# Tuning a minibinder against a Nocardia phosphopantetheine binding protein

The minibinder studied here covers a mostly hydrophobic, mostly helical surface on its target, a phosphopantetheine binding protein from Nocardia. Phenylalanines, leucines, a valine and a proline form the nonpolar part, while a threonine and an arginine add polar groups.

Target sequence: MSDDLDRSITDHIARIWCDVLDLPQVGLADNFFDVGGTPFQLLLVKDRLDTELATSTELVSFFRYTTVAALAEHVYGRTASN

Starting binder sequence: SFSGMSPKEMAKELIKLAERAAKGEDLDEILKDAEEIVEEAKKRSGDPEYKRMEDYAYEFAILVKILKGFEEEDKPWLINTMKGLANSALKDL

The predicted pose of the binder on its target:
């Protein structure tokens, strides 16, 4: 039940990271900046996620939770349906 | 003045700016210095190393602008990112 929700959010975040960074894939534990992400690209990622998921996230969270898994758990973990 | 600096010297200046931010120094002064590095690198950005340095300095300046809007308890996360970016510039150049 929560596995399916977490996987859906995790997949969405990973797809947006891949798209913005022009990568074929990213590991769920890969650090955004270690795989070549820039601060500007992180702003683009946040904007895309807020738009596509209809959320209003805090920017500091994206500097605190720098992996797909951490973002999914700490920012999106309980926002499946509103 | 940052005039006449090589890309590696400019990268070392970003390290110093990140250290000043960690000490709580005036972010407006740090931003001014970061923007001056961007402009100096831009003058010679026809050279790939200067173009890379311009890009690093530009990204660093974005981080400083964002840092100004963070609460004090949140600033360490971004300062760590600033240090990482500056170190990456130094290693690359």
């Amino acid at each position: 039940m929560s596995d399916d929700l977490d996987r859906s959010i995790t997949d969405h975040i990973a797809r947006i990271w891949c798209d913005v960074l022009d990568l074929p894939q990213v590991g769920l534990a890969d650090n955004f900046f270690d795989v070549g992400g820039t601060p500007f690209q992180l702003l683009l990622v946040k904007d895309r996620l807020d738009t596509e998921l209809a959320t209003s996230t805090e920017l500091v969270s994206f500097f605190r939770y720098t992996t797909v898994a951490a973002l999914a758990e700490h920012v999106y973990g309980r926002t499946a349906s509103n | 003045s940052f005039s006449g600096m090589s890309p590696k010297e400019m990268a070392k200046e970003l390290i110093k700016l990140a250290e000043r931010a960690a000490k709580g120094e005036d972010l407006d002064e740090i931003l001014k210095d970061a923007e001056e590095i961007v402009e100096e690198a831009k003058k010679r950005s026809g050279d790939p190393e200067y173009k890379r340095m311009e890009d690093y300095a530009y990204e660093f300046a974005i981080l400083v602008k964002i840092l100004k809007g963070f609460e004090e308890e949140d600033k360490p996360w971004l300062i760590n990112t600033m240090k990482g970016l500056a170190n990456s510039a130094l290693k690359d150049l």

The binder meets this surface with helix 3, helix 4 and the loop between them. All structures and binding outcomes here are computational predictions, not measurements. Each mutant is built from the best design so far, called the reference, and is compared with it.

## 1. E59L

Problem: Glu59, in binder helix 3, rests against target Thr38 and Pro39 and hydrogen-bonds to the backbone of Phe40. What happens with leucine in its place?

Solution: The mutant underperforms badly in silico, so glutamate stays. No reliable bound pose emerges. Leucine's side chain cannot form hydrogen bonds, which suggests that the link to the target backbone matters.

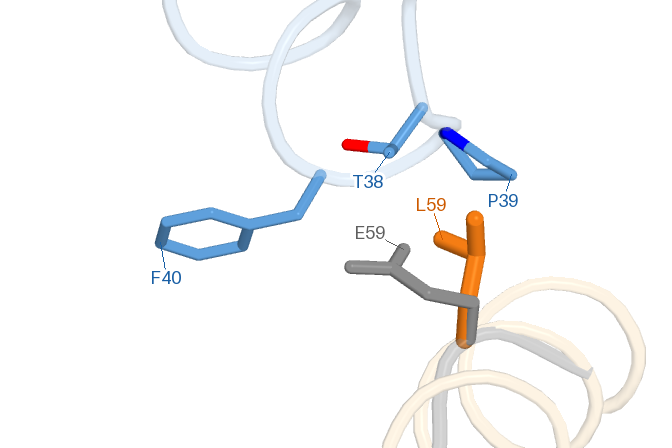
E59L laid onto the reference pose, with the old side chain in gray, the new one in orange and target Thr38, Pro39 and Phe40 in blue. Only one of the repeated predictions is pictured each time, with dashes for its possible hydrogen bonds; only those that persist from model to model count as bonds in the text.

## 2. E59I

Problem: Isoleucine, which branches closer to the backbone than leucine, now replaces binder Glu59 beside target Thr38, Pro39 and Phe40. How does this shape fare?

Solution: It also falls far below the reference in silico and is dropped. The binder cannot be placed with confidence, probably because this side chain has no polar group either.

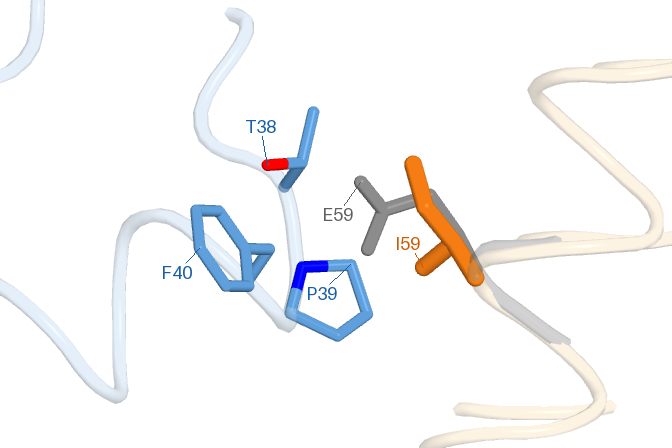
E59I laid onto the reference pose, beside target Thr38, Pro39 and Phe40.

## 3. E59N

Problem: Binder Glu59, with its contacts to target Thr38, Pro39 and the Phe40 backbone, becomes asparagine. What does a shorter, neutral side chain do?

Solution: E59N outperforms the starting design in silico and becomes the reference. Asn59 keeps both the packing and the backbone hydrogen bond. Since the partners are unchanged, one possible explanation is that a neutral amide costs less to withdraw from water than a charged carboxylate.

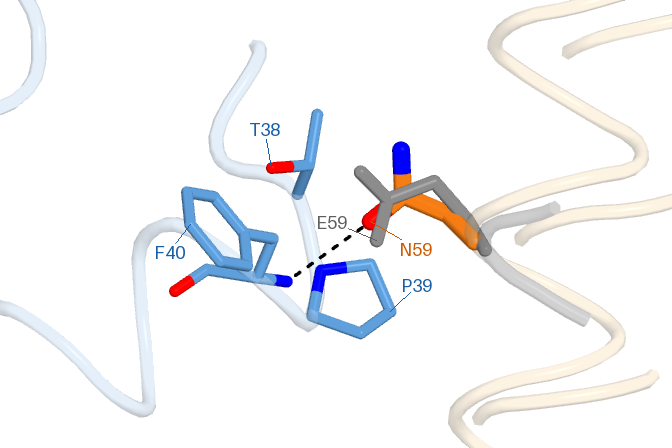
E59N with target Thr38, Pro39 and Phe40.

## 4. W77Y

Problem: Trp77, in binder helix 4, lies against target Phe63 and Arg64. How does tyrosine compare?

Solution: The two are about level in silico, and tryptophan is retained. Tyr77 touches the same residues and adds a hydrogen bond to Arg64. Either ring seems to supply the packing, and the extra bond brings no evident benefit.

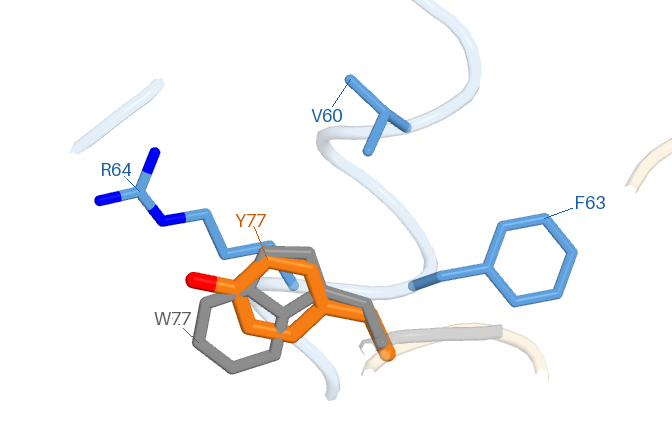
W77Y with target Val60, Phe63 and Arg64.

## 5. L85M

Problem: Leu85, in binder helix 4, only grazes target Pro39. What is the effect of a longer, more flexible methionine?

Solution: In silico the mutant underperforms by a wide margin and is discarded. Met85 does settle against Pro39, so the contacts do not explain the loss. Leucine may fit the binder's own structure better.

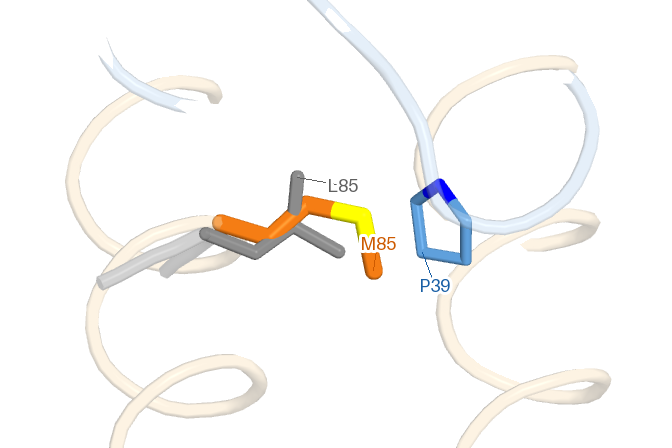
L85M with target Pro39.

## 6. I62Y

Problem: Ile62, in binder helix 3, contacts target Phe40. What follows when it becomes an aromatic tyrosine?

Solution: The reference far outperforms this mutant in silico, and isoleucine remains. The predicted complex is too uncertain to assign contacts. The bulky ring or its hydroxyl may be hard to accommodate beside Phe40.

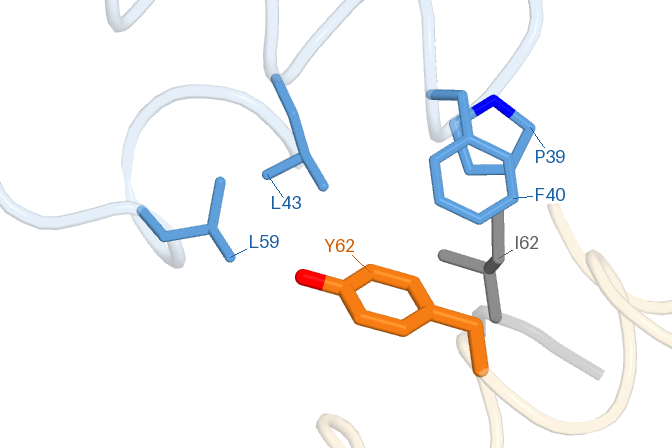
I62Y with target Pro39, Phe40, Leu43 and Leu59.

## 7. N59F

Problem: Binder Asn59 touches target Thr38 and Pro39 and bonds to the Phe40 backbone. Aromatic rings often stack against proline, so how does phenylalanine do here?

Solution: It underperforms severely in silico and is set aside. No dependable pose is found. As with leucine and isoleucine, the missing hydrogen-bonding group is a likely cause.

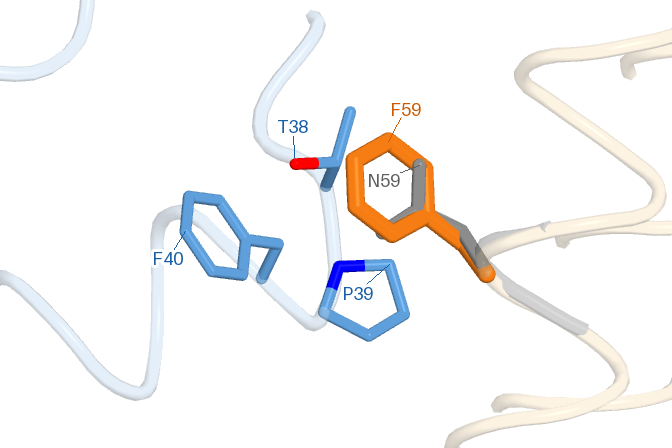
N59F laid onto the reference pose, beside target Thr38, Pro39 and Phe40.

## 8. P76E

Problem: Pro76, in binder helix 4, makes no consistent contact with the target. Does changing it to glutamate matter?

Solution: It does: the mutant greatly underperforms in silico, and proline is kept. Glu76 has no consistent target partner either, so the contacts offer no explanation. Proline may help set the shape of the start of helix 4.

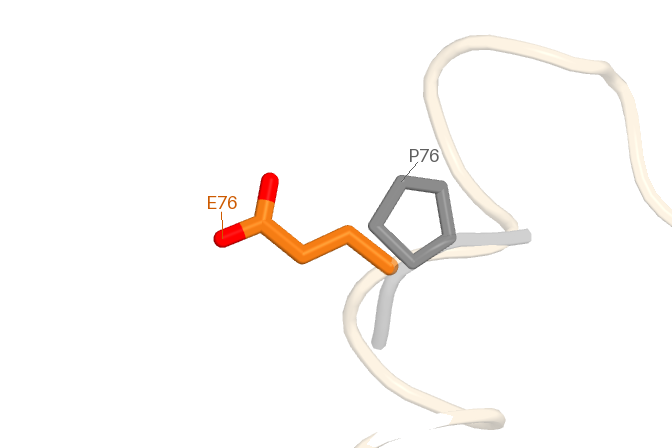
P76E, with no target residue near enough to be drawn.

## 9. I62L

Problem: Binder Ile62, which leans on target Phe40, becomes its isomer leucine. What does moving the branch point do?

Solution: This mutant outperforms the reference in silico, and I62L is carried forward. Leu62 keeps Phe40 and also reaches target Pro39 and Leu43. Branching farther from the backbone appears to fit this nonpolar patch more fully, without the bulk or polarity of tyrosine.

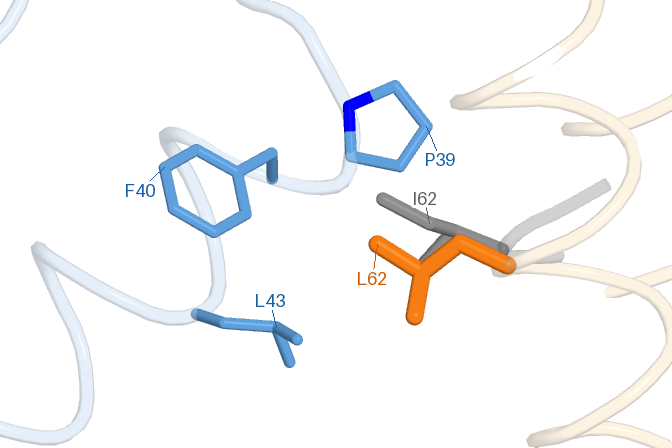
I62L with target Pro39, Phe40 and Leu43.

## 10. L78V

Problem: Leu78, in binder helix 4, sits against target Phe63. How does the smaller valine compare?

Solution: Valine outperforms leucine in silico, making E59N/I62L/L78V the reference. Val78 still touches Phe63, while binder Ile66 loses contact with target Leu43. No new contact accounts for the gain, though a shorter side chain might ease the fit around Phe63.

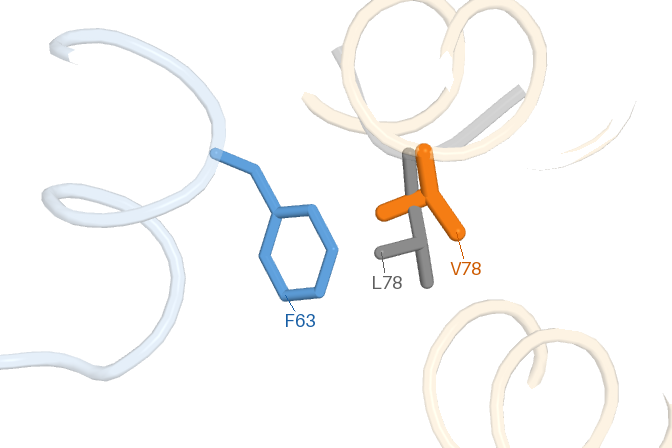
L78V with target Phe63.

## 11. N59H

Problem: Histidine, another polar residue, replaces binder Asn59, which contacts target Thr38 and Pro39 and bonds to the Phe40 backbone. What is the result?

Solution: The mutant underperforms heavily in silico, so asparagine stays. His59 preserves the packing against Thr38 and Pro39 but lacks the hydrogen bond. Polarity alone seems insufficient, and the ring probably holds its nitrogens in unsuitable positions.

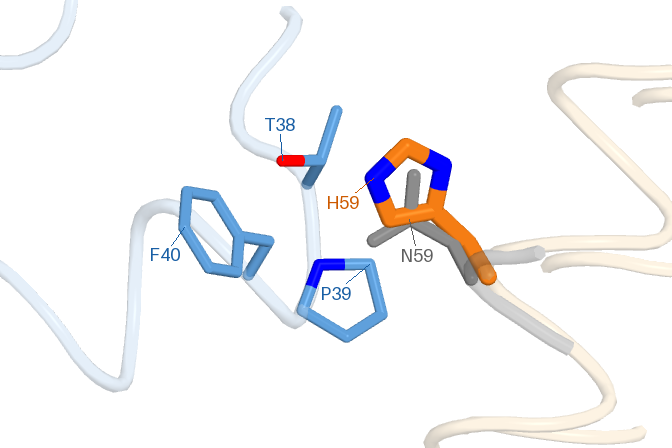
N59H with target Thr38, Pro39 and Phe40.

## 12. D74Y

Problem: Asp74, in binder helix 4, is a charged residue lying against the nonpolar target Val60. What happens when it becomes tyrosine?

Solution: D74Y underperforms by a large margin in silico and is not kept. With no trustworthy pose, the cause is uncertain. Tyrosine may be too large, or aspartate may stabilize the beginning of the helix, as it often does.

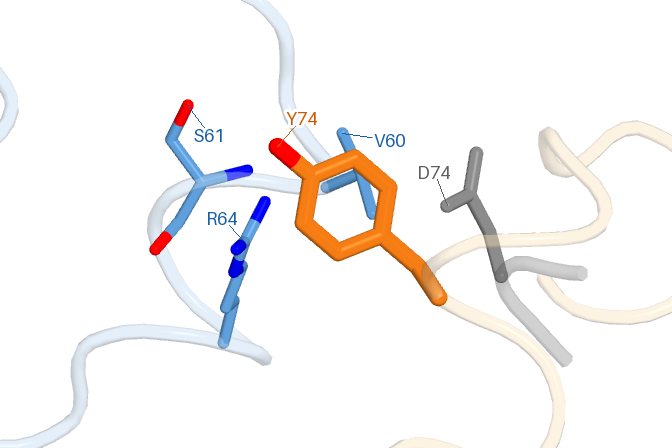
D74Y laid onto the reference pose, beside target Val60, Ser61 and Arg64.

## 13. I66Y

Problem: Ile66, in binder helix 3, nestles against target Leu59 and Phe63. How does tyrosine fare there?

Solution: It strongly underperforms in silico, leaving the reference unchanged. Tyr66 keeps both partners, reaches target Leu43 and hydrogen-bonds to the Pro39 backbone. Elsewhere, binder Asp74 gains a salt bridge with target Arg64, while binder Leu62 loses Leu43. The ring may disturb the neighbouring packing at a cost the added contacts cannot repay.

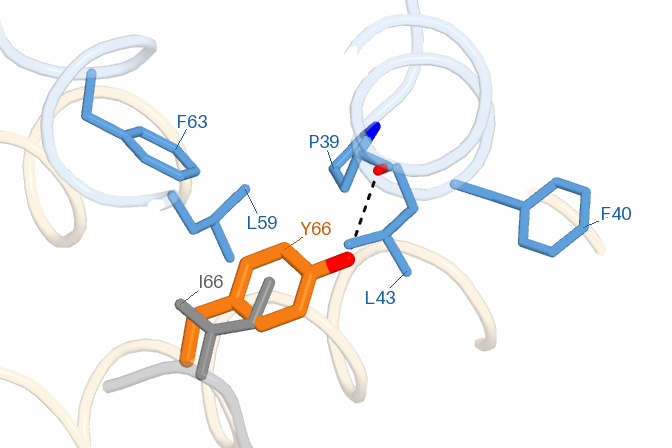
I66Y with target Pro39, Phe40, Leu43, Leu59 and Phe63.

## 14. W77Y

Problem: Binder Trp77 still contacts target Phe63 and Arg64. How does tyrosine compare now that I62L/L78V is present?

Solution: Once more it roughly matches the reference in silico, and Trp77 stays. Tyr77 meets both residues, this time without the hydrogen bond. The similar outcome suggests that this bond counts for little.

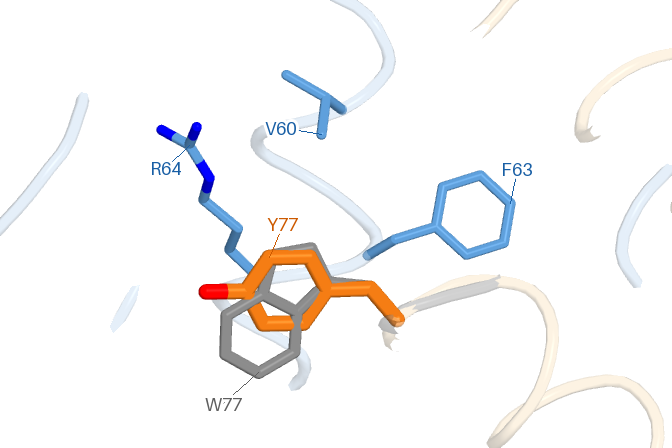
W77Y with target Val60, Phe63 and Arg64.

## 15. F70L

Problem: Phe70, in the binder loop between helices 3 and 4, touches target Leu59, Val60 and Phe63 in the reference. What comes of exchanging it for leucine?

Solution: The mutant outperforms the reference in silico and takes its place. Leu70 contacts only Val60, and binder Trp77 now reaches Val60 too. The smaller loop residue may give helix 4 room to settle against the target.

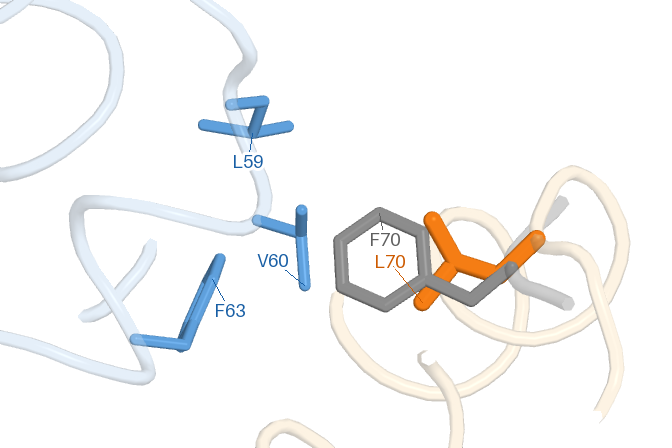
F70L with target Leu59, Val60 and Phe63.

## 16. N59H

Problem: With F70L in place, binder Asn59 still engages target Thr38, Pro39 and the Phe40 backbone. What does histidine do in this setting?

Solution: Again it underperforms sharply in silico and is rejected. This time the binder has no well-defined placement, consistent with histidine being a poor partner for the target backbone here.

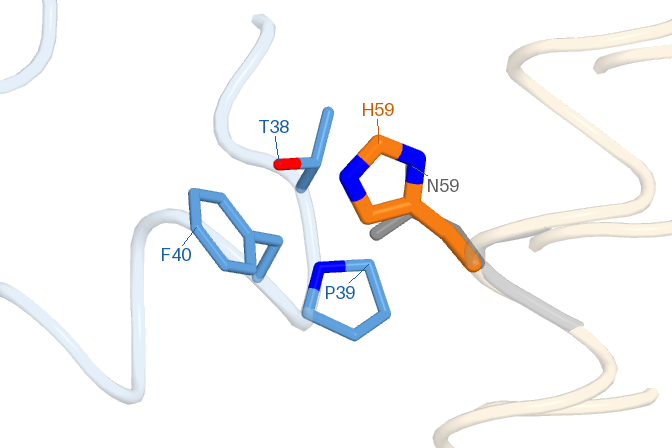
N59H laid onto the reference pose, beside target Thr38, Pro39 and Phe40.

## 17. D74Y

Problem: Binder Asp74 now shares target Val60 with binder Leu70 and Trp77. How does tyrosine fare among these neighbours?

Solution: The reference far outperforms it in silico, so Asp74 remains. The pose is again unreliable, suggesting that the smaller loop residue does not remove the obstacle to tyrosine.

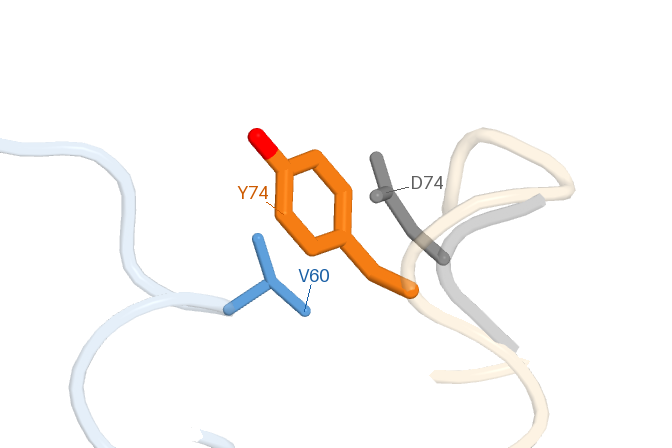
D74Y laid onto the reference pose, beside target Val60.

## 18. I66F

Problem: Binder Ile66, against target Leu59 and Phe63, becomes phenylalanine. What does a ring without a hydroxyl do here?

Solution: I66F underperforms in silico and is left behind. Phe66 keeps both partners and adds target Val60. However, binder Leu62 loses target Pro39 and Leu43, and binder Trp77 loses Val60, so the ring seems to gain contact at its neighbours' expense.

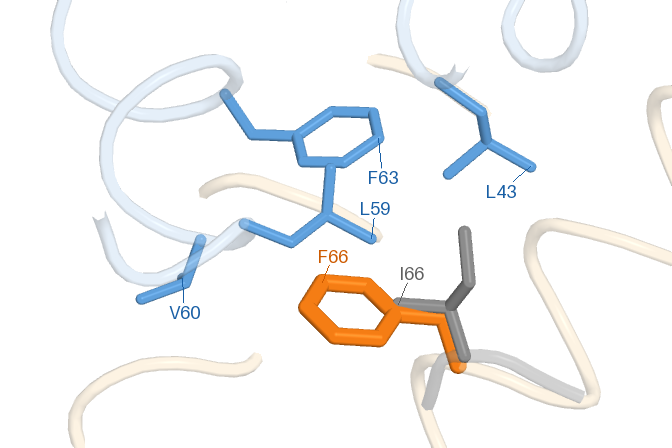
I66F with target Leu43, Leu59, Val60 and Phe63.

## 19. I66L

Problem: Leucine replaces binder Ile66 beside target Leu59 and Phe63. What is the effect of a new shape at the same size?

Solution: The mutant underperforms greatly in silico, and Ile66 is retained. Leu66 touches the same residues, but binder Leu62 loses target Pro39 and binder Trp77 loses target Val60. Isoleucine's particular shape may be what lets these neighbours seat well.

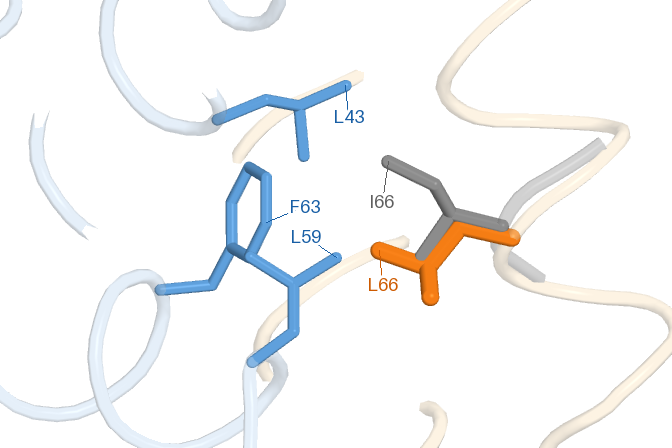
I66L with target Leu43, Leu59 and Phe63.

## The best design and what the target wants

The best design is E59N/I62L/F70L/L78V. It far outperforms the starting design in silico, and its interface is predicted with confidence.

Final binder sequence: SFSGMSPKEMAKELIKLAERAAKGEDLDEILKDAEEIVEEAKKRSGDPEYKRMEDYAYNFALLVKILKGLEEEDKPWVINTMKGLANSALKDL

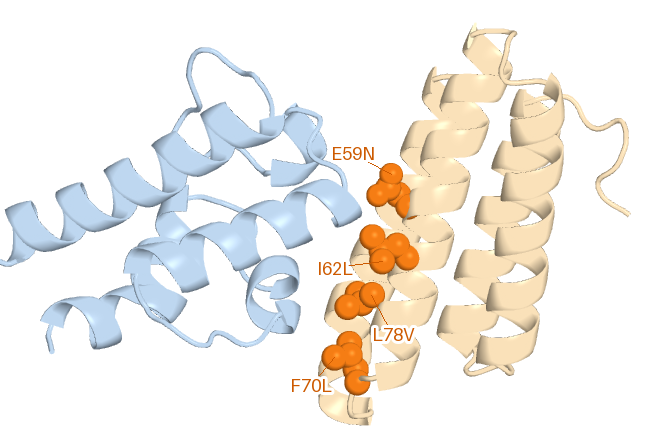
The whole final complex, with the target in pale blue, the binder in pale orange and the side chains changed by E59N/I62L/F70L/L78V as orange spheres.

Around target Thr38, Pro39 and Phe40, the predictions favor a backbone hydrogen bond flanked by nonpolar packing. Of the residues tried at binder position 59, asparagine serves best and glutamate less well, while histidine and hydrophobic side chains fare very poorly. Leucine is preferred at binder position 62, where it spans target Pro39, Phe40 and Leu43.

Around target Leu59, Val60 and Phe63, the predictions favor aliphatic side chains of specific shapes: binder Ile66, Leu70 and Val78. Binder position 77 accepts tryptophan or tyrosine against target Phe63 and Arg64. The interface also includes binder Tyr58 on target Phe40, binder Leu63 on target Pro39 and Phe63, and binder Thr81 on target Phe33 and Phe63, although no mutant tests these positions.

The predictions argue against tyrosine at binder positions 62 and 74, and against tyrosine, phenylalanine or leucine at 66. They also favor keeping binder Asp74, along with Pro76 and Leu85, which have little or no direct contact with the target. On this surface, predicted binding seems to depend more on how well neighbouring side chains fit together than on how many contacts any one of them makes.